A binder for this site has to cover greasy methionine, leucine and phenylalanine side chains, spread over helices and loops, while accommodating the charged and polar groups among them. The target is the nucleoid-associated protein EG849_04150 from Flavobacterium, possibly a single domain of it, and the binder is a nanobody. All structures here are computed, and the effect of each substitution is inferred from how a model rates the interface, not from measurement.

Target: MFGDLMGMMGKLKETQQKIEETKKRLDSVLIDEQSSDGLLKVTLTANRTVKSIEVDDSLLEDKEQLEDYLVLVMNKAIEKASKVNDAELGAVAQDGMPNIPGLDMFK

Starting nanobody: QVQLVESGGGSVQAGGSLRLSCAASGVNGPPLIMGWFRQAPGKQREFVAAILPDPSSTYYADSVKGRFTITRDNAKNTMYLQMDSLKPEDTAVYYCNAFFFDKRVDLDEYWGQGTQVTVSS

Modelled complex:
């Protein structure tokens, strides 16, 4: 029926809008990470935008040590932000999808 | 980048036939819904036909039922519109439309640039 199609298309457009709104909201979701000793702290958004980096003065004494800390903490923060991002967007997409005959995208 | 490219438009006399194609590129997997819309000069874009991932699930505007047939080839990410018994009122720019899930979470709607169909008396 034509009404069934228009309902599916409307739901897809609604879900597209909700995904875009969620992407914008994730700019306000902050992710904090730090080294095990607390000497390097970083804050990212859930969209992986770096908001701040806080470096203890003791890390400024050894360039290679600081570089190693940065690699470890930044990668950990990016992974954490990505998990939040994936969970939030995946939930919106899955909840908003209409039943579409022949589709097994979410299986 | 997902891109929809229409082909098969042209000029034909009333009663003739044309076959439109819409090929999707830049995607990993078949589209969710594919369809055709058309727009005559000075008029609103109107629905023509659509097809779901289940290719037996097809929809048509009343004005084209029995004359137009939509099909899709999921392996090629291409859909077709066979237009028979064409009338002058079918004259319009025909647009391919599709919804894709690009990657796991990017649900997007795409439009082609359009192909002109002209039916003369």
């Amino acid at each position: 029926m034509f009404g069934d199609l228009m309902g599916m298309m409307g739901k897809l457009k609604e879900t597209q809008q909700k995904i875009e709104e969620t992407k914008k909201r994730l700019d306000s979701v902050l992710i904090d990470e730090q080294s095990s000793d607390g000497l390097l702290k970083v804050t990212l958004t859930a969209n992986r935008t770096v908001k701040s980096i806080e470096v203890d003065d003791s890390l400024l004494e050894d360039k290679e040590q600081l570089e190693d800390y940065l690699v470890l903490v930044m990668n950990k923060a990016i992974e954490k932000a990505s998990k939040v991002n994936d969970a939030e967007l995946g939930a919106v997409a899955q909840d908003g999808m209409p039943n579409i005959p022949g589709l097994d995208m979410f299986k | 980048q997902v891109q929809l490219v229409e082909s098969g438009g042209g000029s034909v006399q009333a009663g003739g036939s044309l076959r439109l194609s819409c090929a999707a590129s830049g995607v990993n997997g078949p589209p969710l819904i594919m369809g055709w819309f058309r727009q005559a000069p000075g008029k609103q874009r109107e629905f023509v036909a659509a097809i779901l991932p289940d290719p037996s699930s097809t929809y048509y505007a009343d004005s084209v039922k029995g004359r137009f047939t939509i099909t899709r080839d999921n392996a090629k990410n291409t859909m077709y519109l066979q237009m028979d018994s064409l009338k002058p009122e079918d004259t319009a720019v025909y647009y391919c439309n599709a919804f894709f899930f690009d990657k796991r979470v990017d649900l997007d709607e795409y439009w082609g640039q359009g192909t002109q169909v002209t039916v003369s008396s």

Numbering runs sequentially along each chain, without an antibody scheme. Substitutions are always in the binder, and each candidate is compared with the parent, the best design so far.

The first candidate changes Y to W at position 59 in CDR2 and E to S at 109 in CDR3. Y59 rests on target M1 and L5, while E109 grazes target K13 and Q16. The ranking is essentially unchanged, and the starting design remains the parent. W59 touches only L5, so the larger ring seems to find nothing extra to cover.

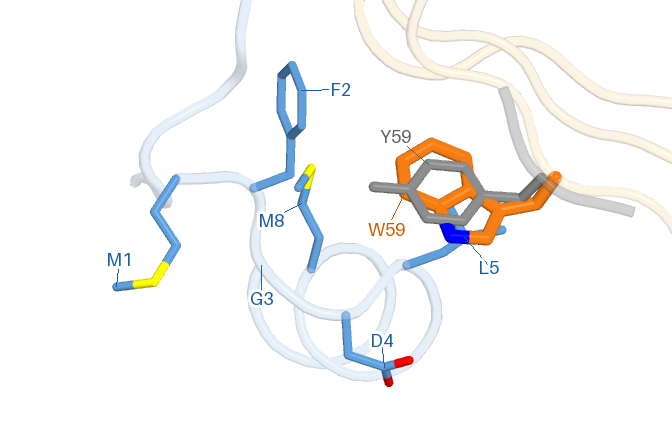
Y to W at 59 near target M1, F2 and L5, with the old side chain gray, the new one orange and target residues blue. Here and below, any dashes link polar atoms that lie close in one sampled model; the discussion ignores those that don't recur across predictions.

Next come two CDR3 substitutions, F to Y at position 99 and D to E at 108. F99 lies against target M9, L12 and K13, and D108 sits near the like-charged target E20. This candidate ranks lower. Y99 retains only M9, and E108 has no stable partner. The added hydroxyl may sit poorly in this largely nonpolar patch.

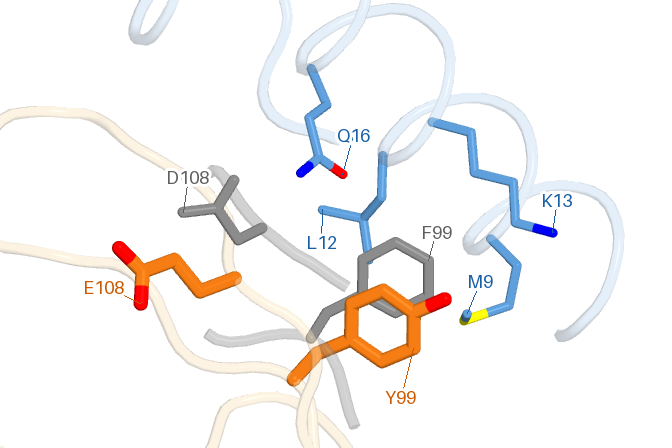
F to Y at 99 and D to E at 108, with target M9, L12, K13 and Q16.

Another candidate pairs F to W at position 99 with F to Y at 101, also in CDR3. F99 has the same helical contacts, and F101 touches target A93, M97, M105 and F106. The pair is predicted to stabilize the complex and becomes the parent. W99 spans target L12, K13 and Q16, and binder L107 and D108 gain hydrogen bonds to Q16. Y101 keeps only A93 and M97, so the broad indole is the likelier source of the gain.

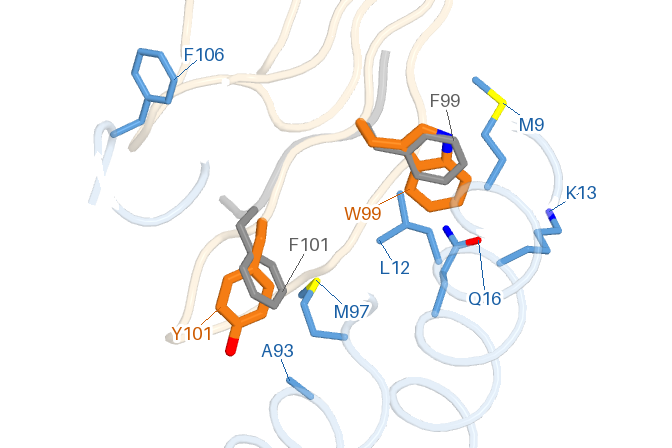
F to W at 99 and F to Y at 101, with target L12, K13, Q16, A93 and M97.

Y to F at position 101 then restores the original residue, alongside V to W at 105 in CDR3. Y101 touches target A93 and M97, and the V105 backbone hydrogen-bonds to target K23. The result ranks higher and is carried forward. F101 regains target M105 and F106. W105 keeps the backbone bond, hydrogen-bonds to target D86 and covers D86, L89, G90 and A93. Glycine and alanine probably leave room for a flat ring on this helix, though either substitution may contribute.

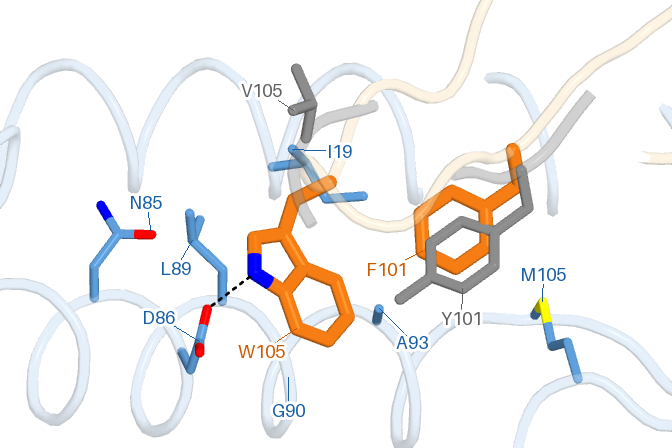
V to W at 105 and Y to F at 101, with target D86, L89, G90, A93 and M105.

P to I at position 53 in CDR2 is combined with W to R at 105. P53 nestles against target loop residues I100, G102 and L103, while W105 covers the helix from target D86 to A93. The model predicts a less stable complex. I53 reaches only G102, and R105 only L89 and G90, suggesting a poorer fit at both sites.

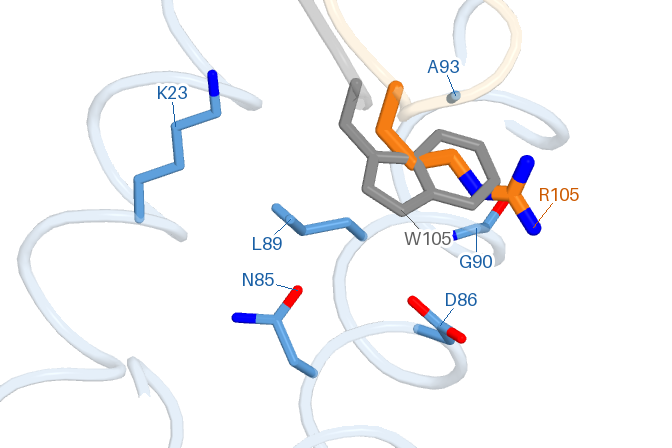
W to R at 105, with target D86, L89, G90 and A93.

The following candidate has D to Y at position 54 in CDR2 and R to Y at 104 in CDR3. D54 touches target P101 and shares a backbone-to-backbone hydrogen bond with it, while R104 grazes target K23. It ranks below the parent. Y54 contacts target N99 and P101 but lacks that bond, and neighboring CDR2 contacts are lost. A new backbone bond from Y104 to K23 apparently cannot compensate.

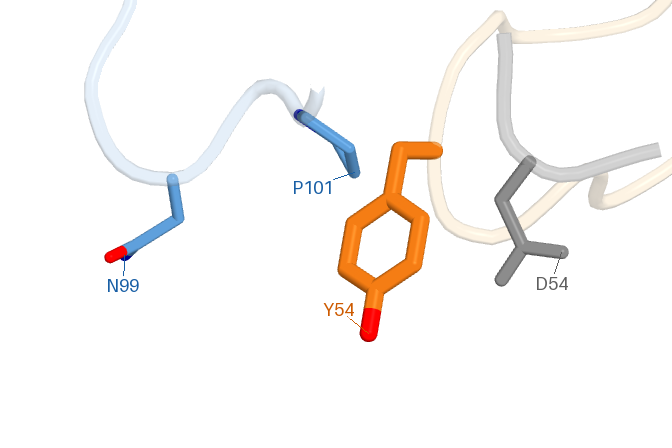
D to Y at 54 near target N99 and P101, with the old binder overlaid on the new pose.

F to Q at position 101 comes with E to R at 109. F101 sits among target A93, M105 and F106, and E109 forms a salt bridge with target K13. Together they are predicted to destabilize the complex. Q101 only brushes its nonpolar surroundings, and R109 cannot pair with a lysine. Either loss could explain the drop.

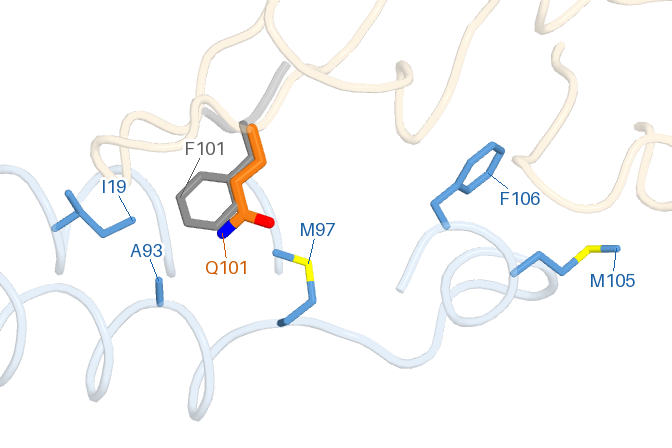
F to Q at 101, with target A93, M97, M105 and F106.

D to P at position 54 is tried with N to R at 97, at the base of CDR3. D54 holds its backbone bond to target P101, while N97 scarcely reaches target M9. The candidate ranks far lower, and the binder shifts on the target. P54 loses the bond and R97 finds no lasting contact. Proline's constrained backbone may distort CDR2, or arginine may be too bulky.

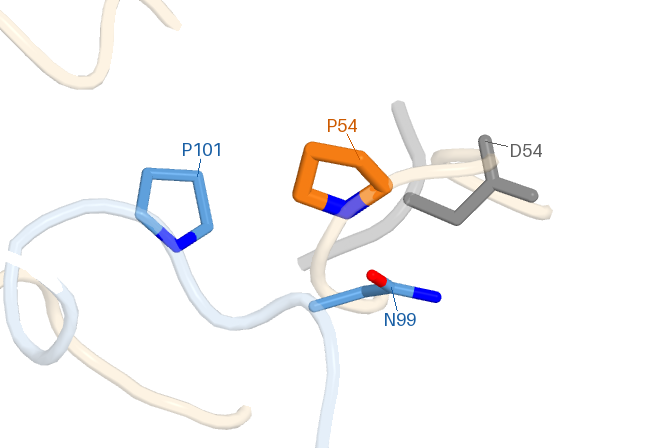
D to P at 54 near target N99 and P101, with the old binder overlaid on the new pose.

N to P at position 97 accompanies D to F at 108. N97 is marginal to the interface, whereas D108 hydrogen-bonds to target Q16. Strong destabilization is predicted. Neither new residue holds a contact, and binder I33 in CDR1 loses target L12. Phenylalanine cannot replace the hydrogen bond, and position 97 may matter for supporting CDR3.

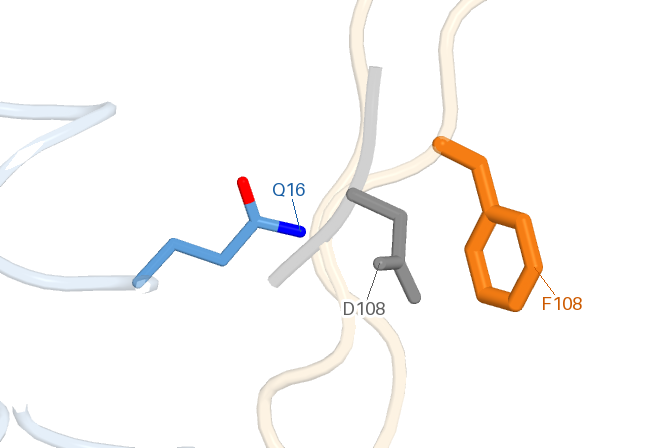
D to F at 108, with target Q16.

Within CDR2, L to E at position 52 joins P to T at 53. L52 contacts target M8, I100 and P101, and P53 contacts target I100, G102 and L103. The ranking falls. E52 just grazes M8 and T53 just grazes P101, as might be expected of polar groups facing a greasy surface.

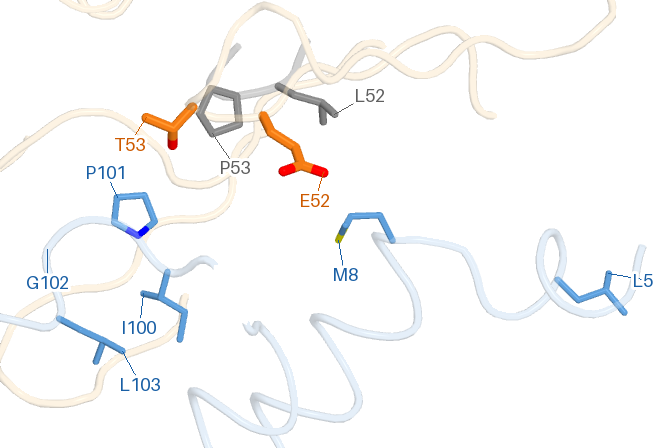
L to E at 52 and P to T at 53, with target M8, I100, P101 and L103.

W to R at position 105 returns, now with S to T at 57 in CDR2. W105 lies along the helix around target G90, and S57 is barely within reach of target P101. This version ranks lower than the parent. T57 is equally peripheral, while R105 keeps only target L89 and the backbone bond to K23. Both arginine candidates point to the value of the ring's broad contact.

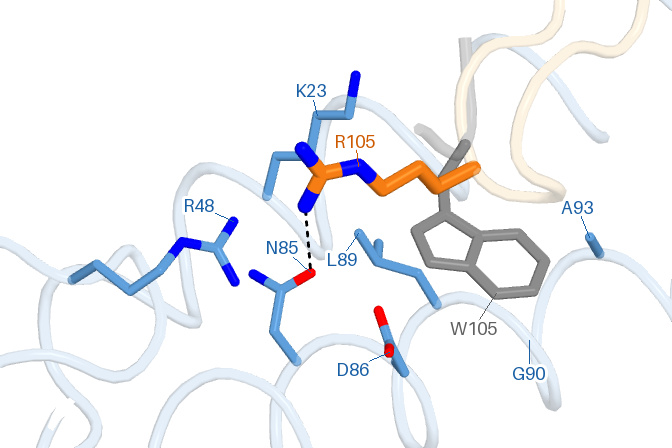
W to R at 105, with target K23, D86, L89, G90 and A93.

In CDR3, F to L at position 100 is paired with D to N at 106. F100 has no persistent target contact. D106 forms a salt bridge with target K23 but also lies near the acidic target E20. The complex is predicted to be more stable, making this the new parent. N106 hydrogen-bonds to K23, plausibly keeping a partner while removing repulsion. L100 still makes no steady contact, though an indirect effect is possible.

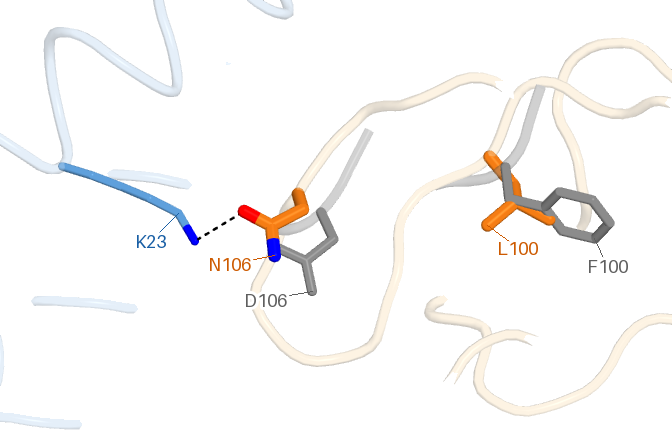
D to N at 106 and F to L at 100, with target K23.

P to A at position 53 is tested with S to T at 57. P53 meets target I100, G102 and L103, and S57 skims target P101. The pair ranks lower. T57 changes little, but A53 and its neighbor L52 both lose target I100. Proline may supply both contact and loop shape.

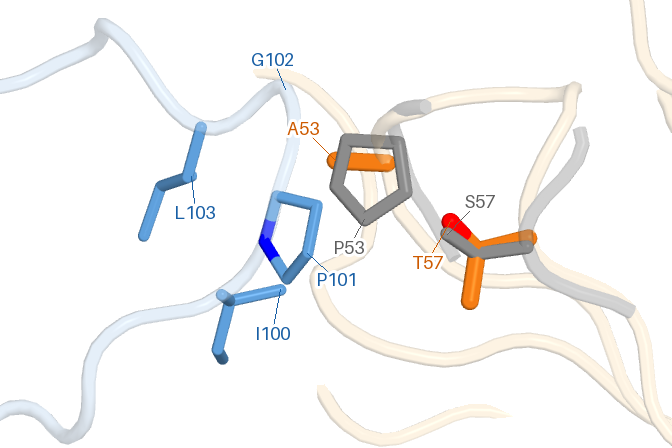
P to A at 53 and S to T at 57, with target I100, P101, G102 and L103.

S to T at position 57 appears again, with L to F at 52. S57 skims target P101, and L52 touches target M8, I100 and P101. Predicted stability declines. F52 keeps those partners and adds target L5, but binder Y59 loses a hydrogen bond to target D4 and binder L32 loses target L12. The ring may nudge its neighbors out of place.

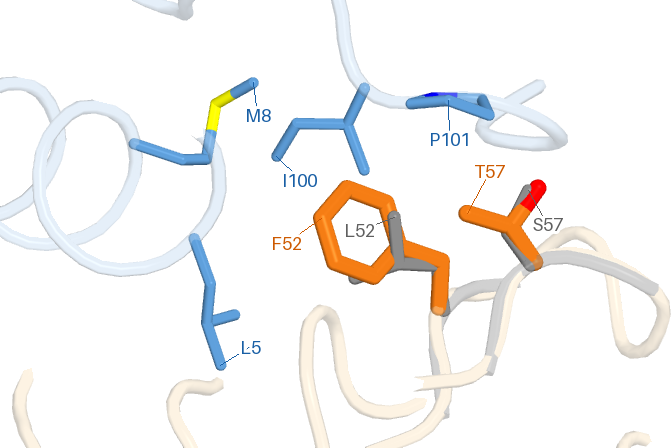
L to F at 52 and S to T at 57, with target L5, M8, I100 and P101.

L to F at position 52 is also combined with I to V at 33 in CDR1. L52 bridges target M8 and the loop at P101, while I33 touches target L5 and L12. This ranks much lower. F52 makes the same contacts as before, but V33 trades both leucines for target M9. The steeper drop suggests that isoleucine's extra carbon matters.

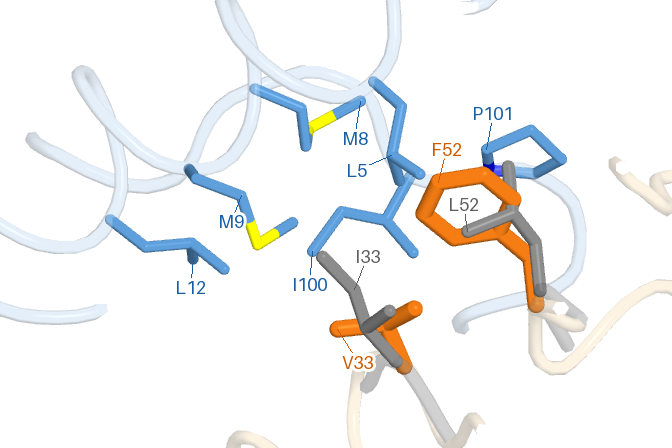
L to F at 52 and I to V at 33, with target L5, M8, M9 and L12.

L to W at position 52 comes with Y to K at 59. L52 touches target M8, I100 and P101, while Y59 covers target F2, D4 and L5 and hydrogen-bonds to D4. The pair is predicted to destabilize the complex greatly. W52 gains L5 but loses I100, and K59 makes only a salt bridge to D4, probably a poor exchange for aromatic packing.

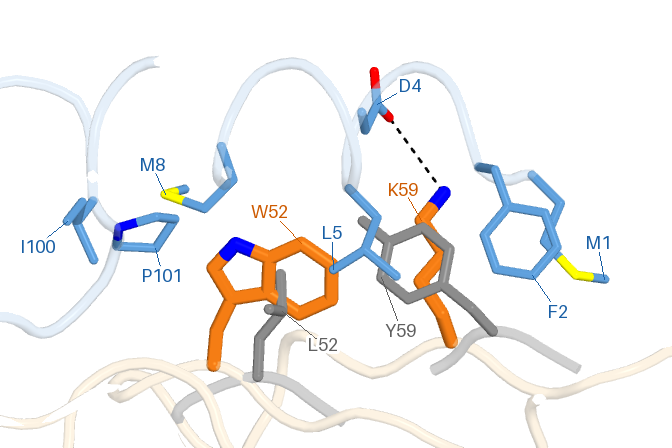
L to W at 52 and Y to K at 59, with target F2, D4, L5, M8 and I100.

The best design carries four CDR3 substitutions: F to W at 99, F to L at 100, V to W at 105 and D to N at 106. It ranks far above the start, with a confidently predicted interface.

Best design: QVQLVESGGGSVQAGGSLRLSCAASGVNGPPLIMGWFRQAPGKQREFVAAILPDPSSTYYADSVKGRFTITRDNAKNTMYLQMDSLKPEDTAVYYCNAWLFDKRWNLDEYWGQGTQVTVSS

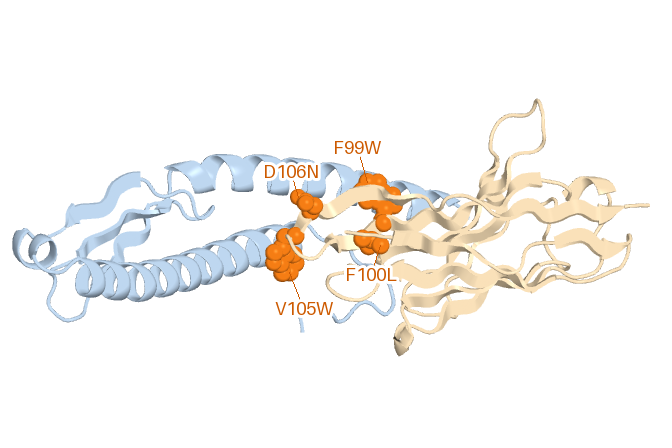
The final complex, with the target pale blue, the binder pale orange and the changed side chains as orange spheres.

The predictions favor large aromatics in CDR3: binder W99 against target L12 and K13, F101 among target A93, M97, M105 and F106, and W105 over target L89, G90 and A93. Around them they favor hydrogen bonding, from neutral N106 to target K23 and from D108 and the L107 backbone to target Q16. Elsewhere they favor the original residues: I33 on the target's leucines, compact nonpolar L52 and P53 against its loop, D54 with its backbone bond to target P101, and an aromatic at 59.

Because substitutions come in pairs, individual credit is uncertain. Still, the predictions argue against polar or charged replacements at 52, 53, 101 and 105, bigger rings at 52, a shorter side chain at 33, and proline or arginine at 97.